Designing a minibinder for the phosphatase NudJ

This site on NudJ mixes nonpolar side chains with acidic and basic ones, spread over helices, strands and loops. A binder has to cover the greasy parts without crowding them, while placing its polar groups among compatible neighbors.

Target sequence: MFKPHVTVACVVQAEGHFLVVEEEINHRRLWNQPAGHLEADETLIQAAQRELFEETGIRATPQSFLQLHQWIAPDNTPFLRFCFTLDLPERLPTTPHDSDIACCHWLKPEVILQADCLRSPLVAASLVCYQRGQRYPLSLLEAFNWPFPDPA

Starting binder, 86 residues: NPNESPEERYVRLVNKLATMMYVAKAQLDLELLEEAADLLERILREVGDDPEKAAFLERLAEKLARDYAEVEREIAERSGESGDSQ

In silico complex, binder last:
């Protein structure tokens, strides 16, 4: 059975700067948007909120959907990456709660687009989508509720 | 990096190549596409006799050539330098 990885990410902008998380992977420091896997019992939007908090300490709800990228990484890992946007009025201090995140940076877009350390091409692609003004309403991503009883 | 396996290096360099090609096309940056072509040639030499990787890289080379031509055309159209387009 084909089961692609489902991930969420958020392009977070403030004052013309973009939030980047720095993670150590295989002795390298790699840059990404705040991002991670969809987990059980949450919506895509909830996953984006959770990953944003876990990786940066920021508690916020994404404002718009930006882009779905279907991608097969060079190691043949298939992904569906749901990327959201969040515009903040100012650059907030960050406190990563995830031990895999070394630190966060607020960076100008040209610094990110020219970097040699992006986790994947989707980091650059998502930023380019944002710069073109691409926005979709969150209602595009409906959490279709099934009437199950609440657990106690 | 001395601890990087050949497969890890391949993945890293292909990701870098893909990033360069995407950004160059988005920014109409021919110089960056030329740098991407140089990187592609380096990766192709490093994979040696791996026919699956070589075939993939050759398809990327074809895409890079198409992207280069497309960017050249877009730059010309925006500058109005086409003498026949009056």

The binder meets the site with its first helix. Each candidate carries swaps made on the template, meaning the best design so far, and is compared with it. All structures and outcomes here come from computation, and none from measurement.

1. Binder Thr19, in helix 1, only grazes target Leu118, Ser120, Pro121 and Ala124. Determine whether predicted binding rises after T19Y. Result: No, it falls sharply. The candidate has no reliable bound arrangement, perhaps because an aromatic ring needs more room than this spot offers.

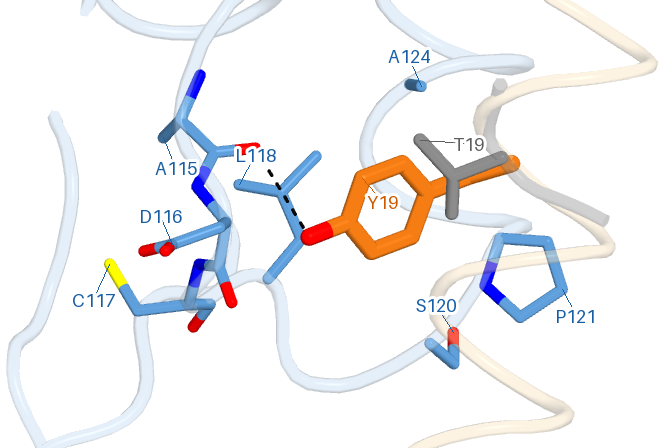
T19Y near target Leu118, Ser120, Pro121 and Ala124, with the old side chain gray, the new one orange and target residues blue. Each close-up shows one of several predicted models, with close polar atoms joined by dashes; some don't hold up in repeat predictions, and the text doesn't count them.

2. In helix 1, binder Val11 rests on target Pro74 and Asp75, and binder Ala26 on target Val128. True or false: V11Y with A26S strengthens predicted binding. Result: False; it gets weaker. Both residues keep their partners and Ser26 adds a hydrogen bond to target Arg132, but binder Asn15 loses Pro74. The bulky tyrosine may displace the helix, though either swap could be responsible.

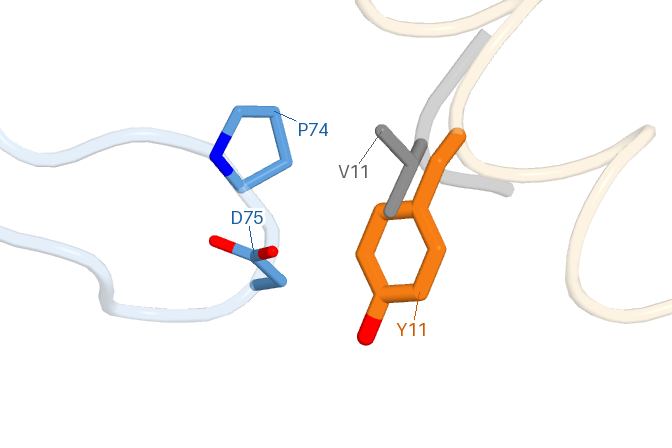
V11Y beside target Pro74 and Asp75.

3. Binder Asn1, in the opening loop, brushes target His27 and Arg28, while Lys16 in helix 1 forms a salt bridge with target Asp116. Report the expected binding outcome of N1R with K16F. Result: Likely comparable to the template. Arg1 finds no lasting partner, and Phe16 lies against target Ala115 and Asp116. Binder Arg12 leaves target Arg28 to pair with Asp116, which may compensate for the lost bridge.

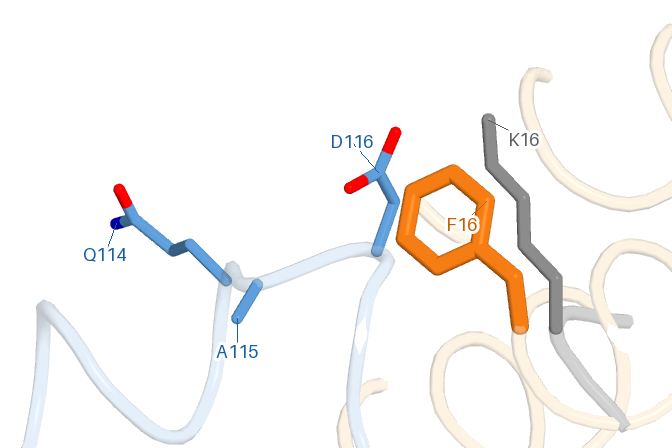
K16F with target Gln114, Ala115 and Asp116.

4. Binder Val11 sits on target Pro74 and Asp75, and Thr19 skims the target patch around Leu118. What's the predicted effect of V11L with T19I on binding? Result: Negative. Leu11 keeps valine's partners, and Ile19 presses on Leu118, Ser120 and Pro121. Binder Asn15 gains a hydrogen bond to the Leu118 backbone but loses its packing on both prolines, so the added bulk may cost a better fit nearby.

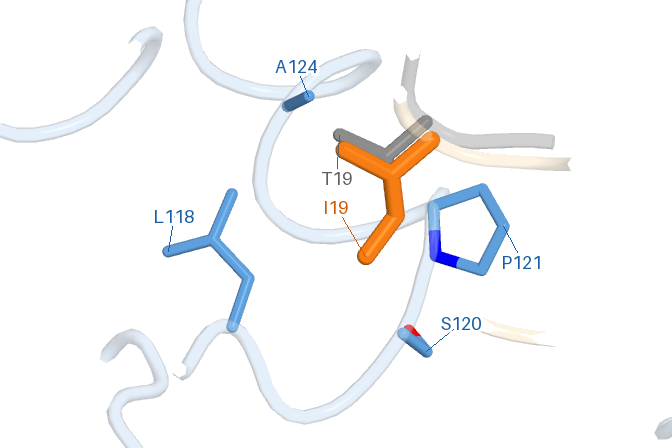
T19I with target Leu118, Ser120, Pro121 and Ala124.

5. Binder Asn15, in helix 1, lies against target Pro74 and Pro121. What does N15S do to predicted affinity? Result: Lowers it. Ser15 hardly reaches either proline, suggesting that asparagine's extra length is needed to bridge these two parts of the target.

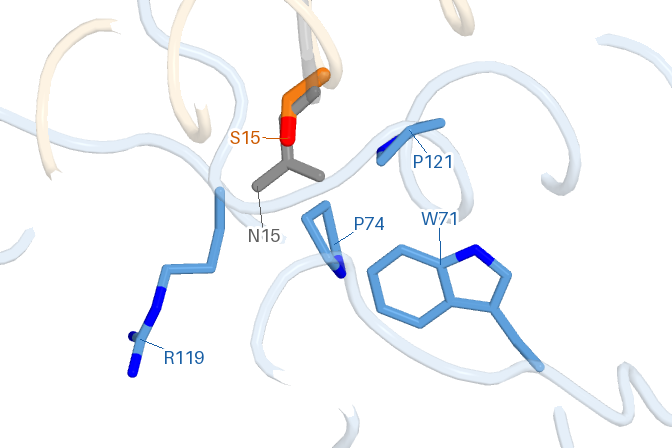
N15S among target Trp71, Pro74, Arg119 and Pro121.

6. Binder Val11 contacts target Pro74 and Asp75, and Ala18, also in helix 1, contacts target Pro121. Determine whether predicted binding rises after V11A with A18M. Result: No, it stays about level. Ala11 only brushes Pro74, while Met18 stays on Pro121. Either both swaps matter little or their effects cancel.

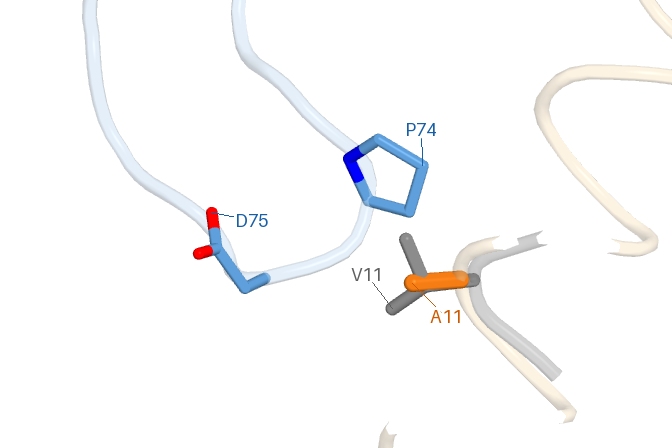
V11A beside target Pro74 and Asp75.

7. Binder Val11 leans on target Pro74 and Asp75, and Thr19 lightly meets the Leu118 patch. True or false: V11T with T19E strengthens predicted binding. Result: False; it weakens. No dependable complex emerges. Burying glutamate's charge against a largely nonpolar patch is a plausible cost, but its effect cannot be separated from that of Thr11.

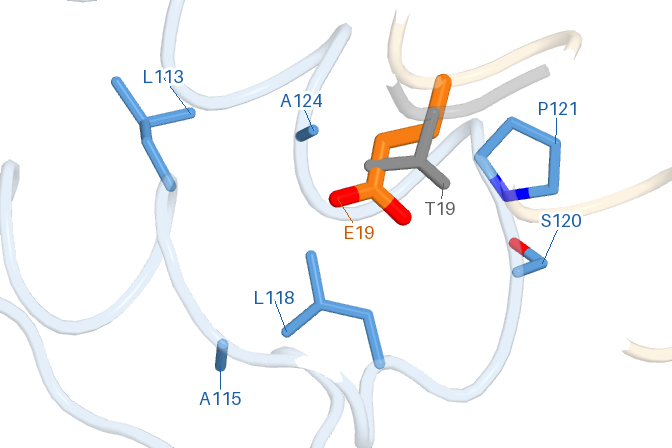
T19E near target Leu118, Ser120, Pro121 and Ala124.

8. Binder Asn3, in the opening loop, has no consistent target contact, and Val14 in helix 1 touches target Pro74. Report the expected binding outcome of N3H with V14N. Result: Likely similar to the template. His3 also goes without a partner, and Asn14 stays on Pro74, although binder Val11 slips off it. Position 14 appears to tolerate a polar side chain of similar size.

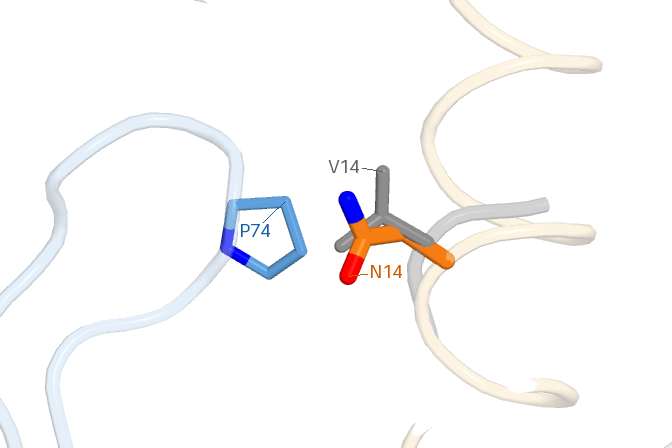
V14N beside target Pro74.

9. Binder Thr19 grazes the target's Leu118 patch, and Ala26 rests on target Val128. What's the predicted effect of T19M with A26M on binding? Result: Negative, and strongly so. The model cannot place the binder with confidence. Both swaps lengthen short side chains that face the target, so crowding at either is possible.

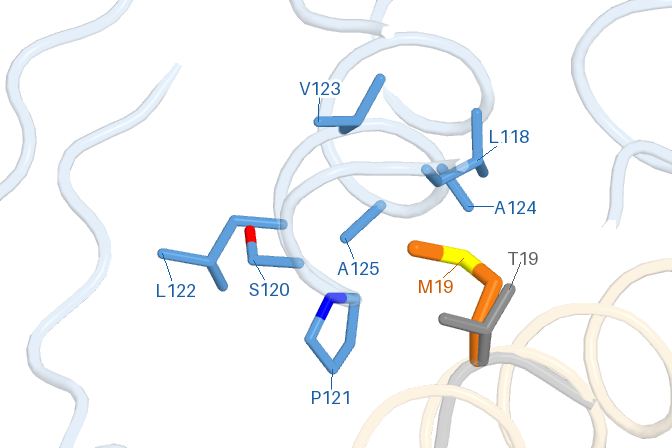
T19M, overlaid on the template's pose, with target Leu118, Ser120, Pro121 and Ala124.

10. Again binder Thr19 starts at the edge of target Leu118, and Ala26 against target Val128. What does T19L with A26E do to predicted affinity? Result: Lowers it greatly. The binder's placement is again uncertain. Leucine may fit poorly where threonine sits, or glutamate may be ill suited to the nonpolar Val128.

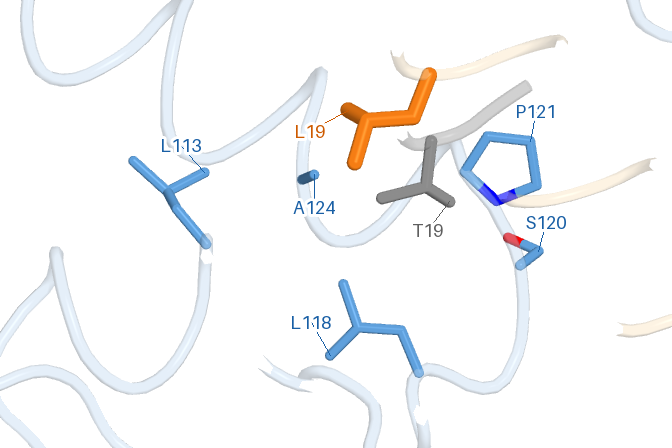
T19L near target Leu113, Leu118, Pro121 and Ala124.

11. Binder Ala18 touches target Pro121, while Leu60 in helix 3 has no regular target contact. Determine whether predicted binding rises after A18G with L60Y. Result: Yes, it rises, and this candidate becomes the template. Gly18 scarcely touches Pro121, and Tyr60 stays off the target. Elsewhere, binder Asn3, Tyr10 and Asn15 gain packing on target His27, Pro74 and Trp71, respectively. Losing a methyl group may let the helix settle differently, or Tyr60 may adjust the binder's fold; neither swap is tested alone.

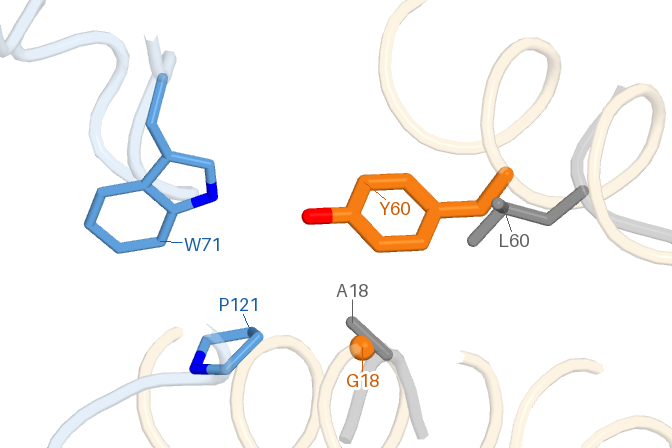
A18G and L60Y, with target Trp71 and Pro121.

12. Binder Leu57, in helix 3, makes no lasting contact with the target. True or false: L57D strengthens predicted binding. Result: False; it becomes much weaker. Asp57 has no target partner either, yet binder Val11 loses Pro74, and Asn15 loses Trp71 and Ser120. Leucine probably helps hold the binder's helices together, a job a charged side chain does badly.

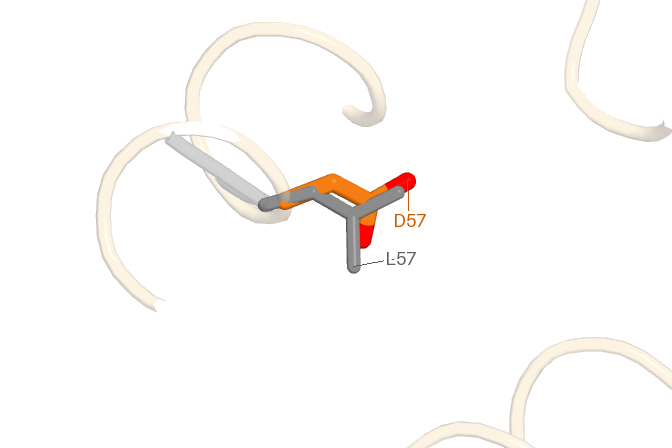
L57D, with no target residue near enough to be drawn.

13. Binder Arg12, in helix 1, lies against target Arg28, bringing positive charges together. Report the expected binding outcome of R12Y. Result: Likely far better than the template, which it replaces. Tyr12 packs against target Arg28 and Leu30 and hydrogen-bonds to the backbone of Asp116. Binder Asn1 and Glu8 gain hydrogen bonds to target His27, though binder Arg9 now sits near Arg28. The neutral ring probably relieves repulsion while offering both a packing surface and a hydroxyl.

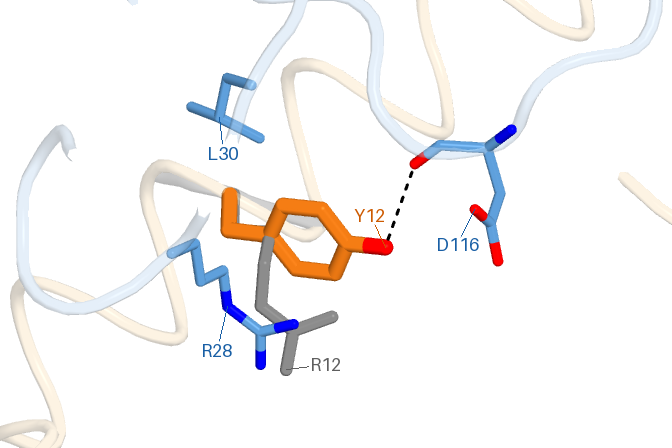
R12Y with target Arg28, Leu30 and Asp116.

14. Binder Glu7, in helix 1, just brushes target Asp75. What's the predicted effect of E7Q on binding? Result: Neutral, so the template stays. Gln7 makes the same faint contact, and the original acids may be too loosely associated for their repulsion to matter.

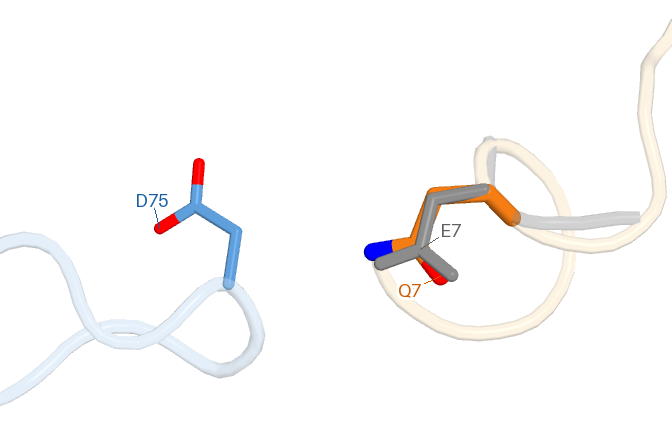
E7Q beside target Asp75.

15. Binder Tyr12 contacts target Arg28, Leu30 and Asp116. Binder Asn15 packs against target Trp71, Pro74, Ser120 and Pro121 and hydrogen-bonds to the Arg119 backbone. What does Y12R with N15S do to predicted affinity? Result: Lowers it steeply. Arg12 restores the like-charge pairing with Arg28, Ser15 keeps only faint contacts, and binder Asn1, Asn3 and Glu8 lose their hold on target His27. Candidates 5 and 13 suggest that both swaps contribute.

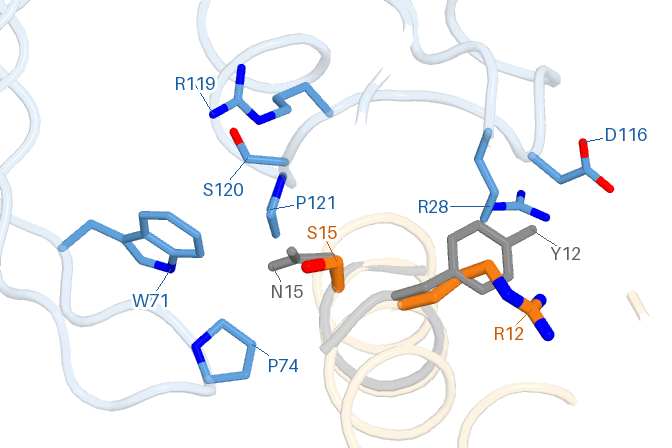
N15S and Y12R, with target Arg28, Trp71, Pro74, Asp116, Arg119 and Pro121.

16. Binder Glu4, in the opening loop, forms a salt bridge with target Arg28, and Glu52 in helix 3 grazes target Asn76. Determine whether predicted binding rises after E4R with E52Q. Result: No, it falls. Arg4 puts a positive charge beside Arg28, Gln52 drifts from Asn76, and binder Glu8 loses its hydrogen bond to target His27. Turning attraction into repulsion is the likelier cause, though the swaps are not separated.

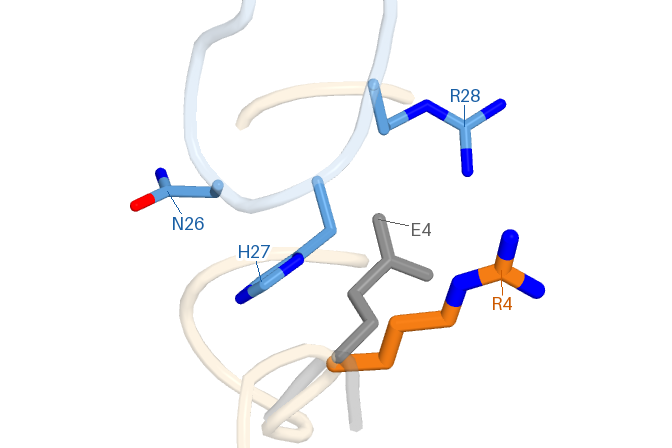
E4R with target Asn26, His27 and Arg28.

17. Binder Asn15 nestles among target Trp71, Pro74, Ser120 and Pro121, bonded to the Arg119 backbone. Binder Val23, in helix 1, skims target Leu113 and Ala124. True or false: N15F with V23M strengthens predicted binding. Result: False; it weakens markedly. Phe15 keeps the packing but cannot make the side-chain hydrogen bond. Met23 presses on Leu113, Ala124 and Val128, while binder Tyr22 loses Ala124 and Ala26 loses Val128. The missing bond, the added bulk or both may be responsible.

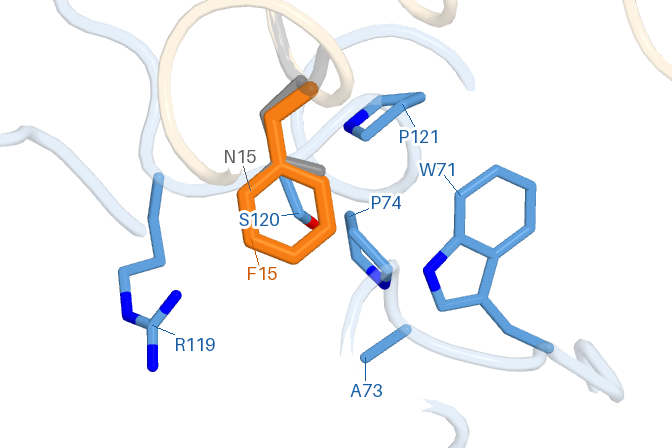
N15F among target Trp71, Pro74, Arg119, Ser120 and Pro121.

18. Binder Glu7 brushes target Asp75, and Tyr22 in helix 1 covers target Ala124, Ala125 and Val128. Report the expected binding outcome of E7Q with Y22V. Result: Likely improved, and both swaps are kept. Gln7 still only grazes Asp75. Val22 stays on both alanines but gives up Val128, and binder Thr19 now packs against target Leu118. Since E7Q alone makes little difference, Y22V probably supplies the gain, perhaps by letting the helices sit closer.

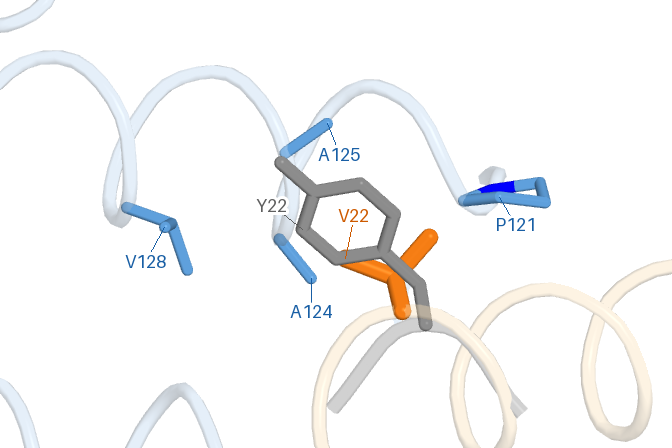
Y22V with target Pro121, Ala124, Ala125 and Val128.

Candidate 18 is the best design overall. It carries E7Q, R12Y, A18G, Y22V and L60Y, has a confidently modelled interface, and is predicted to bind far better than the starting binder.

Final sequence: NPNESPQERYVYLVNKLGTMMVVAKAQLDLELLEEAADLLERILREVGDDPEKAAFLERYAEKLARDYAEVEREIAERSGESGDSQ

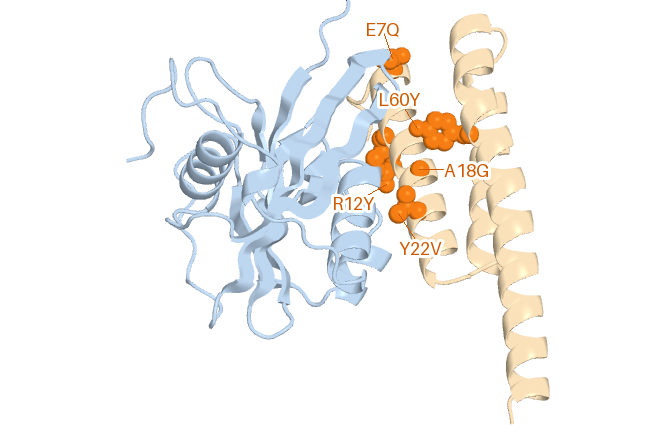
The final complex, with the target pale blue, the binder pale orange and side chains that differ from the start as orange spheres.

For this target, the predictions favor an interface carried by helix 1 with help from the opening loop. Binder position 12 does best with tyrosine, which packs on target Arg28 and Leu30 and bonds to the Asp116 backbone. Position 15 favors asparagine, which reaches target Pro74 and Pro121 and bonds to the Arg119 backbone. Acidic residues at binder positions 4 and 8 suit target Arg28 and His27, while binder Tyr10 and Val14 cover Pro74.

Farther along the helix, the predictions favor compact side chains: binder Thr19 on target Leu118, Val22 on Ala124 and Ala125, Val23 on Leu113, and Ala26 on Val128. Glycine at 18 is supported only in combination with Tyr60. The changes to avoid are arginine at 4 or 12 beside target Arg28, a larger residue at 19, shortening Asn15, and an acid in place of Leu57, which seems to support the interface from within the binder.